# Substitutions in a minibinder against a flavobacterial CoA pyrophosphatase

The target is a CoA pyrophosphatase from Flavobacteriia, and the starting design is a helical minibinder of 67 residues.

Target sequence: MDFNSFLTQINNLKKRTLGGEESQFKMAPELRKAFSLNDIKNKNPRESAVLVLFYPDENNNTRVILTLRSDYKGVHAAQISLPGGKKDKNDKRLVDTALRENEEEIGIDKNDVIILREMTKTYIPPSNFWVYPFLGYLDKTPTFTINYEVETLIEVLVSDLIDDKSLSTKNMTTSYMENIDVPCFKLNSYVVWGATAMILSEIKDLFKCIN

Starting design: SYAQLAILLLLDGIFLSKDDKDENMEYPAEFFKEISKYFTEKEKKAFIEVMKEIADDWGLDLEEYLN

Computed backbone of the complex, before any changes:
Amino acid sequence: MDFNSFLTQINNLKKRTLGGEESQFKMAPELRKAFSLNDIKNKNPRESAVLVLFYPDENNNTRVILTLRSDYKGVHAAQISLPGGKKDKNDKRLVDTALRENEEEIGIDKNDVIILREMTKTYIPPSNFWVYPFLGYLDKTPTFTINYEVETLIEVLVSDLIDDKSLSTKNMTTSYMENIDVPCFKLNSYVVWGATAMILSEIKDLFKCIN
Amino acid sequence: SYAQLAILLLLDGIFLSKDDKDENMEYPAEFFKEISKYFTEKEKKAFIEVMKEIADDWGLDLEEYLN
């Protein structure tokens, strides 16, 4: 999708009915089985925000930015995620959290980001977080500056995200796991699964319903 | 199985930001208490082993959270 075509879609992106949980659970096989919404409210979840940031690349094609987060020296492979983080006491709104964390992590001036809307929030059970995703865009090709939290940037074509060829499965087999197929996106030779894939699934559905 | 999916959720859900200054096992430990009531003892041990690897990476003592 070239960026001029993206710009003609902005009003639809802002106003279209979100796919919500139905869209997200296409990429989240078992979160619903683990928790009910009533149980989540009783846990008083912590709040966090992420930014789904669209921009024109050097060829005027629309991209969305993902990060490969820095390794914590452990059993956990570095995670692919959207720029974002925990709500700070100085953030007045969760959109301010998304903008602040995006500026800190990838060097984008928060005043340059045009916010479109809030997407469907996603619960993260092991950390007891609500994640509030926000859509935004830049009207010019950015220069990114990453911080210590980011190992590398993953600049995904929106056309690749919305193409069904990006949908796949990741097979998980360990000494304590049987052949478990986990839904994922394959984007730029990376495997994106879990909460980030749930958020991207709703984005994909939002674009595909723009006809 | 349920236990395998819970381990997957744990591995997915630990990191929103390294700047979460309260890198702590309080929330993973509470998650374990809730979901493990249907686990076998072998499954509980496997899940605890994953939590211990995370805690060790963070320089924390998991046993302080499991009491």
């Amino acid at each position: 999708m070239d960026f001029n075509s993206f710009l003609t879609q902005i009003n639809n992106l802002k106003k279209r009915t979100l796919g919500g949980e139905e869209s997200q659970f296409k990429m989240a096989p078992e979160l619903r089985k683990a928790f009910s919404l009533n149980d989540i409210k009783n846990k008083n979840p912590r709040e966090s925000a992420v930014l789904v940031l669209f921009y024109p690349d050097e060829n005027n094609n629309t991209r969305v930015i993902l990060t490969l987060r820095s390794d914590y020296k452990g059993v956990h492979a570095a995670q692919i995620s959207l720029p974002g983080g925990k709500k700070d006491k100085n953030d007045k709104r969760l959109v301010d959290t998304a903008l602040r964390e995006n500026e800190e992590e990838i060097g984008i001036d928060k005043n340059d980001v045009i916010i479109l809307r809030e997407m469907t929030k996603t619960y993260i059970p092991p950390s007891n977080f609500w994640v509030y995703p926000f859509l935004g865009y830049l009207d010019k090709t950015p220069t990114f500056t990453i911080n210590y939290e980011v190992e590398t940037l993953i600049e995904v074509l929106v056309s690749d995200l919305i193409d069904d060829k990006s949908l796949s499965t990741k097979n998980m087999t360990t000494s304590y796991m049987e052949n478990i197929d986990v839904p994922c996106f394959k984007l730029n030779s990376y495997v994106v699964w879990g909460a980030t894939a749930m958020i991207l699934s709703e984005i994909k559905d939002l674009f595909k319903c723009i006809n | 199985s349920y236990a395998q999916l819970a381990i997957l959720l744990l591995l997915d859900g630990i990191f929103l930001s390294k700047d979460d200054k309260d890198e702590n096992m309080e929330y993973p430990a509470e998650f374990f208490k809730e979901i493990s009531k249907y686990f076998t003892e072998k499954e509980k041990k496997a899940f605890i082993e994953v939590m211990k690897e995370i805690a060790d990476d963070w320089g924390l003592d998991l046993e302080e959270y499991l009491n």

Every structure and every shift in binding described here comes from computation, and none has been checked by experiment.

The binder's first helix sets Gln4, Ile7 and Leu8 against target Met177, while its Asp12 hydrogen-bonds to the backbone of target Ala195. In the following loop, Asp20 and Asp22 form salt bridges with target Lys86. The second helix lays Tyr27 and Phe31 along the target stretch from Pro125 to Asn128, and its Glu34 pairs with target Lys43.

Each design is compared with the parent sequence, meaning the best one so far. Substituted positions always belong to the binder.

## Phe15→Ile

Phe15, in the first helix, rests against target Tyr72. With isoleucine here, the design ranks lower and is set aside. The binder shifts, bringing Ile15 against target Ser48, Phe129 and Val131, and Asp12 loses its hydrogen bond to target Ala195. The new nonpolar contacts apparently fail to repay that loss in this setting.

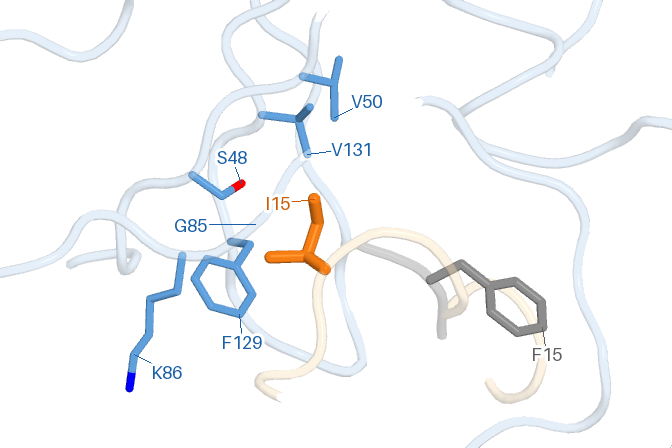
Phe15→Ile near target Ser48, Phe129 and Val131, with the old binder overlaid on the new pose, the old side chain gray, the new one orange and target residues blue. The close-ups each come from a single predicted structure, whose polar contacts are dashed; the text goes by what most predictions agree on, which may be fewer bonds.

## Ser1→Glu and Ile54→Leu

Ser1, at the binder's tip, only grazes target Ile180, and Ile54 in the third helix has no lasting contact with the target. Predicted affinity is far lower, so neither substitution is kept. The binder can no longer be placed reliably, and the sparse original contacts do not explain why.

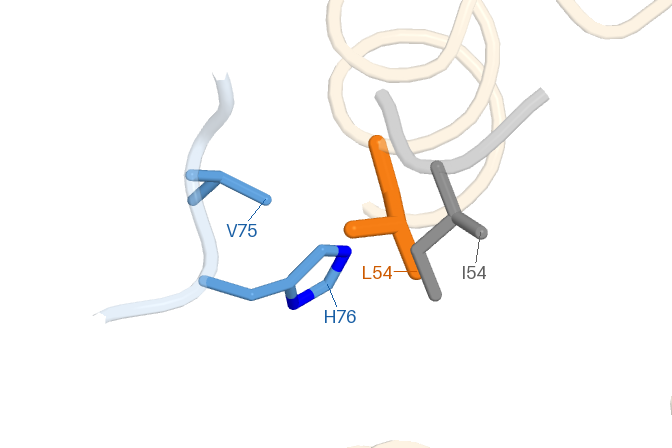
Ile54→Leu overlaid on the parent's pose, near target Val75 and His76.

## Gln4→Met and Glu53→Arg

Gln4 lies against target Met177 and Ile180 and hydrogen-bonds to the backbone of target Glu178. Glu53, in the third helix, has no steady target partner. The pair is predicted to destabilize the complex severely and is dropped. No dependable binding arrangement emerges. Methionine cannot replace the amide's hydrogen bond, but the charge reversal at position 53 could also be responsible.

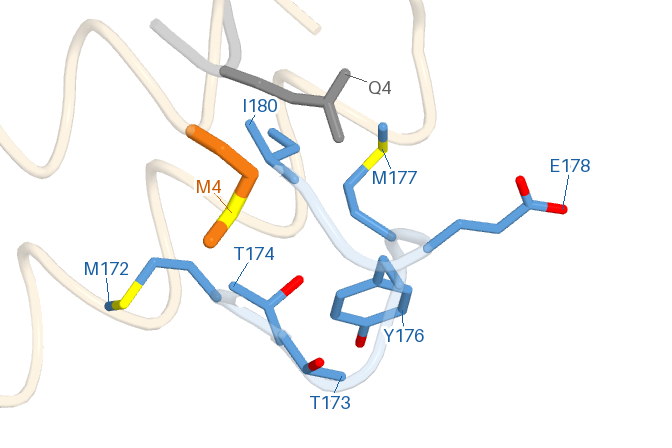
Gln4→Met beside target Met177, Glu178 and Ile180.

## Tyr27→Gln

Tyr27, in the second helix, touches target Arg46, Ser127 and Asn128. The substitution is predicted to be helpful, and this design becomes the parent sequence. Gln27 keeps the same neighbors and adds a hydrogen bond to target Asn128, suggesting that a flexible amide suits this polar patch better than an aromatic ring. The binder also shifts, bringing its Tyr2 and Leu5 against target Phe35.

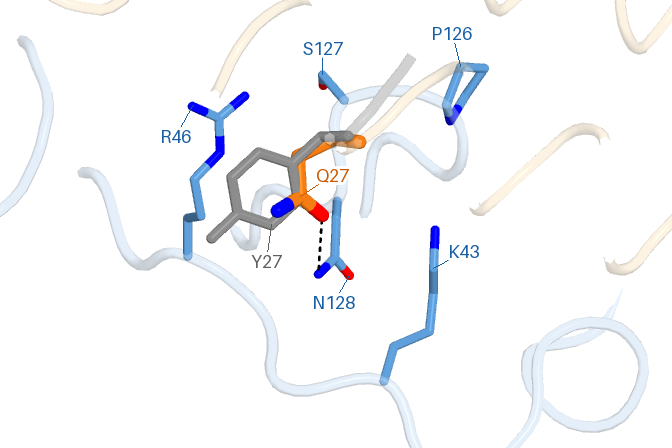
Tyr27→Gln with target Arg46, Ser127 and Asn128.

## Asp20→Glu and Phe31→Leu

In the parent sequence, the loop residue Asp20 only brushes target Lys86, while Phe31 sits against target Phe35, Pro125 and Pro126. This design ranks far lower and is discarded. Its position on the target is uncertain. Aromatic rings stack well against proline, so losing Phe31 is a plausible cause, though the longer acid at position 20 may contribute.

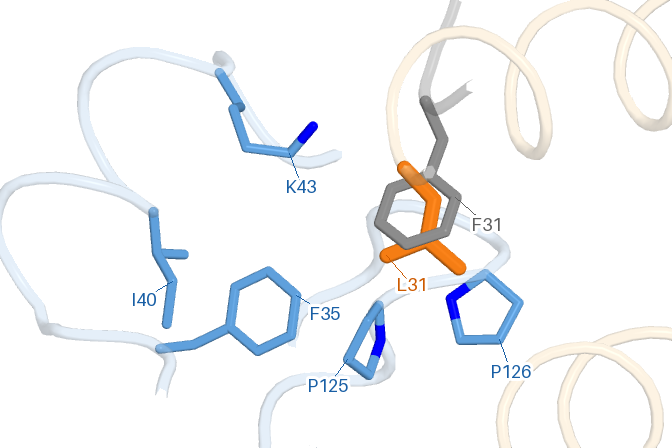
Phe31→Leu among target Phe35, Pro125 and Pro126.

## Gly13→Trp and Gln27→Ser

Gly13, in the first helix, makes a backbone hydrogen bond to target Tyr72, and Gln27 has its hydrogen bond to target Asn128. Together the substitutions are predicted to be very harmful, and the parent sequence stays. The modelled binder finds no convincing placement. Tryptophan may be too bulky for a glycine site, and serine may be too short to reach target Asn128, but the two effects cannot be separated.

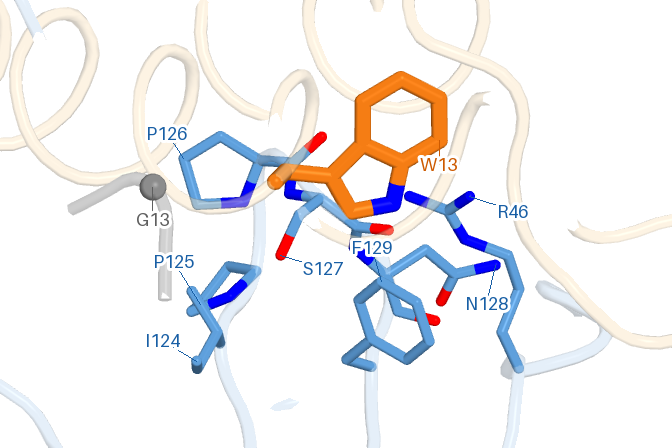
Gly13→Trp overlaid on the parent's pose, beside target Ile124, Pro126, Ser127 and Phe129.

## Asp57→Glu

Asp57, in the third helix, skims the target loop of Lys73, Gly74 and Val75. Lengthening it is predicted to be harmless, with about the same rank, and the parent sequence is retained. Glu57 reaches target Lys73 and hydrogen-bonds to target His76, while binder Phe15 loses contact with target Gly84. The gains and losses may simply cancel.

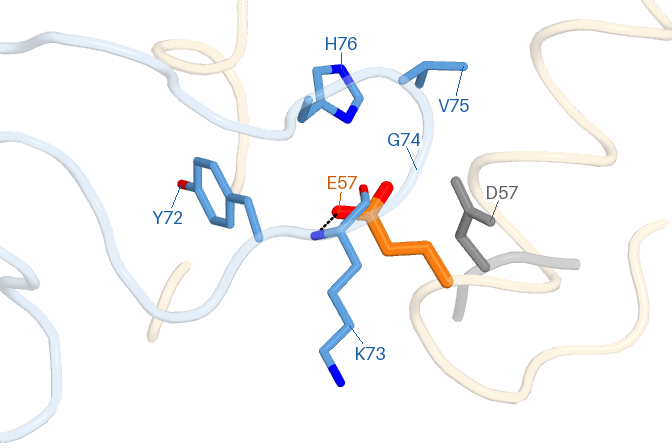
Asp57→Glu beside the target loop from Tyr72 to His76.

## Leu5→Glu and Lys37→Pro

Leu5, in the first helix, contacts target Leu31, Arg32 and Phe35, whereas Lys37 in the second helix has no regular partner on the target. Predicted affinity is higher, and both substitutions enter the parent sequence. Glu5 settles against target Pro29 and hydrogen-bonds to the backbone of target Glu30 and Leu31. These residues begin a helix, where free backbone NH groups welcome a carboxylate. That is an attractive explanation, although Pro37, still without steady target contact, could act through the binder's shape.

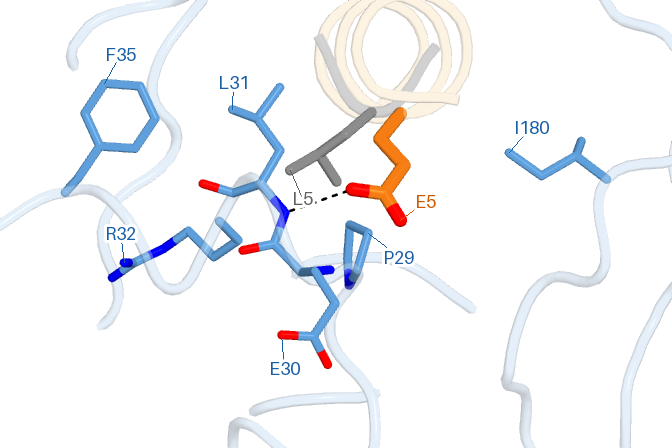
Leu5→Glu with target Pro29, Glu30, Leu31 and Arg32.

## Leu8→Tyr

Leu8 occupies a nonpolar site formed by target Pro29, Val182 and Trp193. The tyrosine design ranks lower and is not kept. Tyr8 retains those neighbors, adds target Met172 and hydrogen-bonds to the backbone of target Gly194. However, the binder moves, and its Leu10 and Leu11 lose backbone hydrogen bonds to target His76 and Gln79, respectively. The long ring seems to gain local contacts at the expense of the rest of the helix.

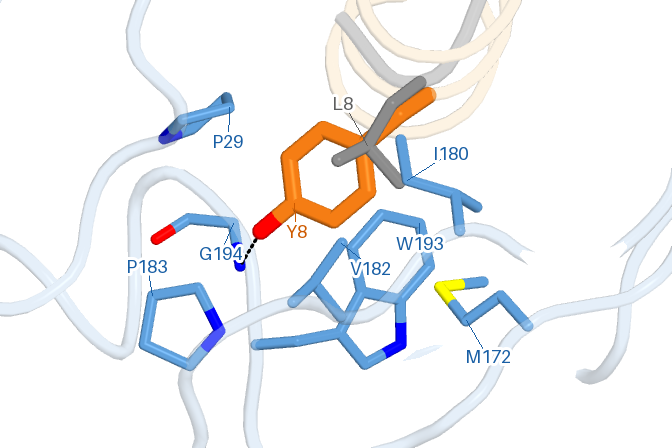
Leu8→Tyr among target Pro29, Met172, Val182, Trp193 and Gly194.

## Gln4→Asn and Phe31→Met

Gln4 hydrogen-bonds to the backbone of target Glu178, and Phe31 lies against target Phe35 and the two neighboring prolines. The substitutions are predicted to destabilize the complex greatly, leaving the parent sequence in place. Asn4 preserves the hydrogen bond, and Met31 still touches target Pro125 and Pro126 but misses Phe35. Binder Glu5 and Leu9 also lose contact with target Pro29. The missing aromatic ring is again a suspect, though it is not tested alone.

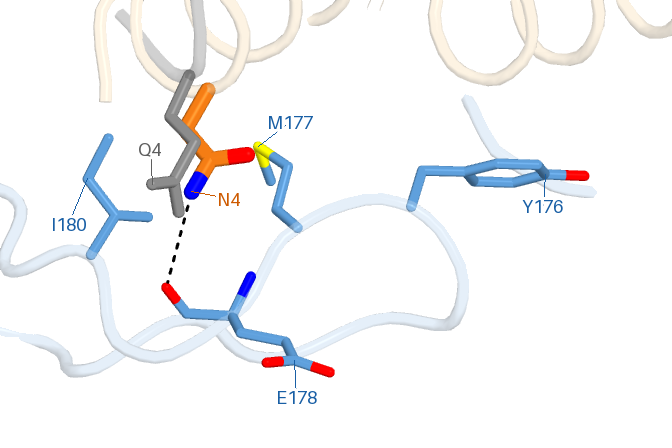
Gln4→Asn beside target Met177 and Glu178.

## Ile14→Leu and Asp57→Asn

Ile14, in the first helix, meets target Gln79, Ser81 and Ile124, and Asp57 now touches target Lys73. Predicted affinity falls, so the pair is left behind. Leu14 contacts target His76 in place of the former partners, and Asn57 only grazes target Lys73 and Val75. Either the altered branching at position 14 or the loss of negative charge near a lysine could account for the decline.

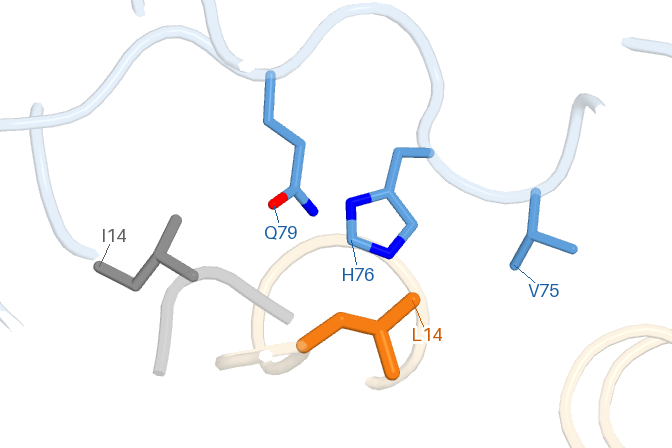
Ile14→Leu near target Val75, His76 and Gln79, with the old binder overlaid on the new pose.

## Gln4→Asp and Ile7→Val

Gln4 holds its hydrogen bond to target Glu178, and Ile7, a turn further along, touches target Tyr176 and Met177. The combination is predicted to be harmful and is not carried forward. Asp4 lies against target Met177 and Ile180 without the hydrogen bond, and Val7 no longer reaches target Tyr176. Aspartate cannot donate a hydrogen bond as an amide does, and valine offers less nonpolar surface, so both may contribute.

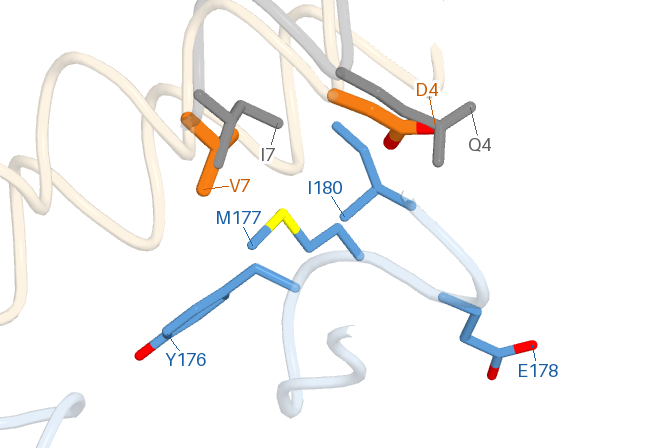
Gln4→Asp and Ile7→Val with target Tyr176, Met177, Glu178 and Ile180.

## Leu8→His

Leu8 still sits among target Pro29, Val182 and Trp193. Histidine is predicted to stabilize the complex, giving a new parent sequence. The binder shifts, and His8 rests against target Trp193 while hydrogen-bonding to it and to target Gln79. Tyrosine also forms a hydrogen bond from this position, so polarity alone is not the explanation. The compact imidazole probably places its polar atoms where this site can better use them.

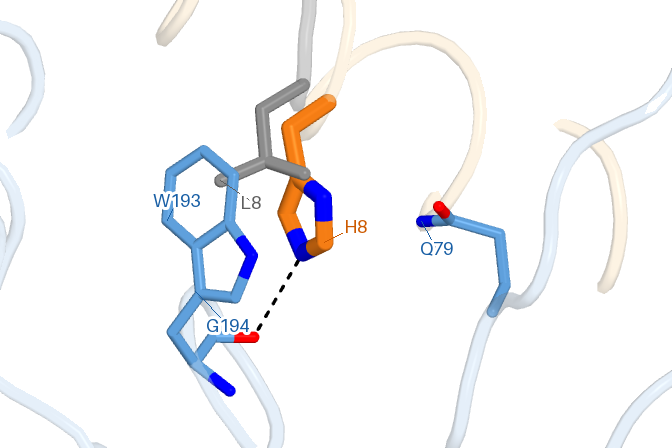
Leu8→His with target Gln79, Trp193 and Gly194, the old binder overlaid on the new pose.

## Phe15→Ile and Asp57→Glu

Phe15 now contacts target Arg69, Tyr72 and Gln79, and Asp57 touches target Lys73. The design ranks higher, and both substitutions join the parent sequence. Ile15 keeps target Arg69 and Gln79, Glu57 only brushes target Lys73, and binder Asp12 gains contact with target Ala195. Singly, in earlier parents, Ile15 ranks lower and Glu57 about the same. The gain may therefore depend on their pairing or on the repositioned first helix, where isoleucine now meets different neighbors.

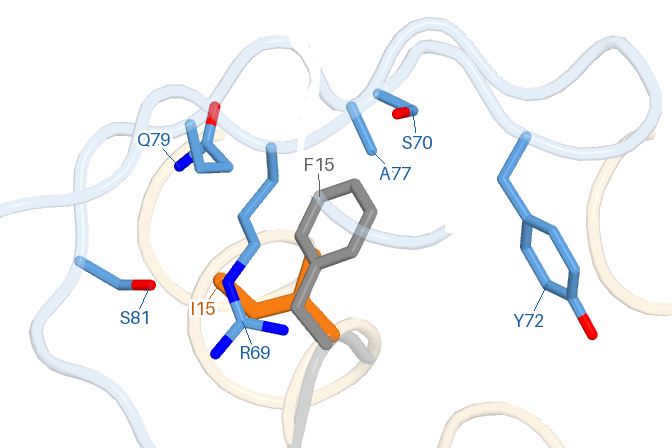
Phe15→Ile near target Arg69, Tyr72 and Gln79.

## Gly13→Ser

Gly13 lies close to target Ile124, Ser127 and Phe129, making only faint contact. With serine, predicted affinity is far lower, and the parent sequence stands. Ser13 meets target Pro126, and contacts rearrange along the first helix, with Tyr2 leaving target Glu30 and Gln4 leaving target Met172. Even a small side chain appears to crowd this spot, which would also fit the earlier tryptophan result.

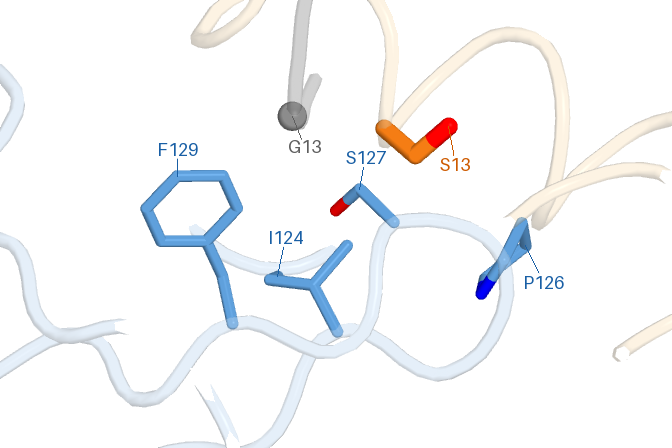
Gly13→Ser beside target Ile124, Pro126, Ser127 and Phe129.

## The resulting design

The best design overall carries Leu5→Glu, Leu8→His, Phe15→Ile, Tyr27→Gln, Lys37→Pro and Asp57→Glu. It ranks far higher than the starting design, and its interface is predicted with confidence.

Final sequence: SYAQEAIHLLLDGIILSKDDKDENMEQPAEFFKEISPYFTEKEKKAFIEVMKEIADEWGLDLEEYLN

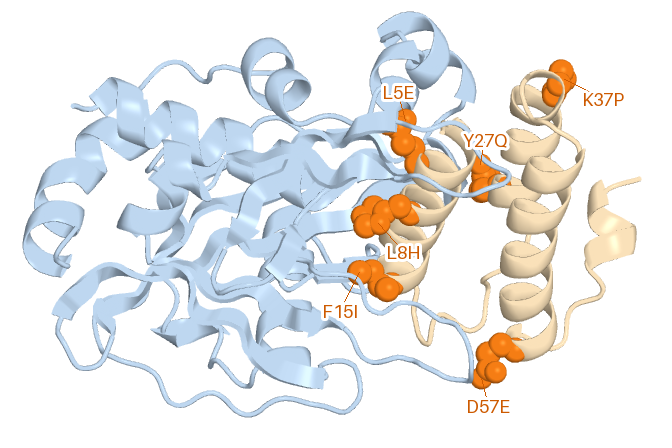
The whole final complex, with the target pale blue, the binder pale orange and side chains that differ from the start shown as orange spheres.

## What this target wants from a binder

The predictions favor a first helix anchored by well-placed polar groups. His8 engages target Gln79 and Trp193, Glu5 meets the backbone of target Glu30 and Leu31, and Asp12 bonds to target Gln79 and Ala195. Glycine is preferred at position 13, where the helix passes close to the target. Isoleucine suits position 15 in the final context, alongside Glu57, but not in the starting design.

On the second helix, the predictions favor glutamine at position 27, facing target Asn128, and retaining Phe31 against target Phe35, Pro125 and Pro126. Binder Asp20, Glu23 and Glu34 supply acids for the basic patch of target Lys43, Arg46 and Lys86, although their individual contributions are untested.

The clearest things to avoid are a side chain at position 13 and tyrosine at position 8. Replacing Gln4, Ile7, Ile14 or Phe31 also accompanies lower predicted affinity, but always in paired substitutions, so the case for keeping each is less certain.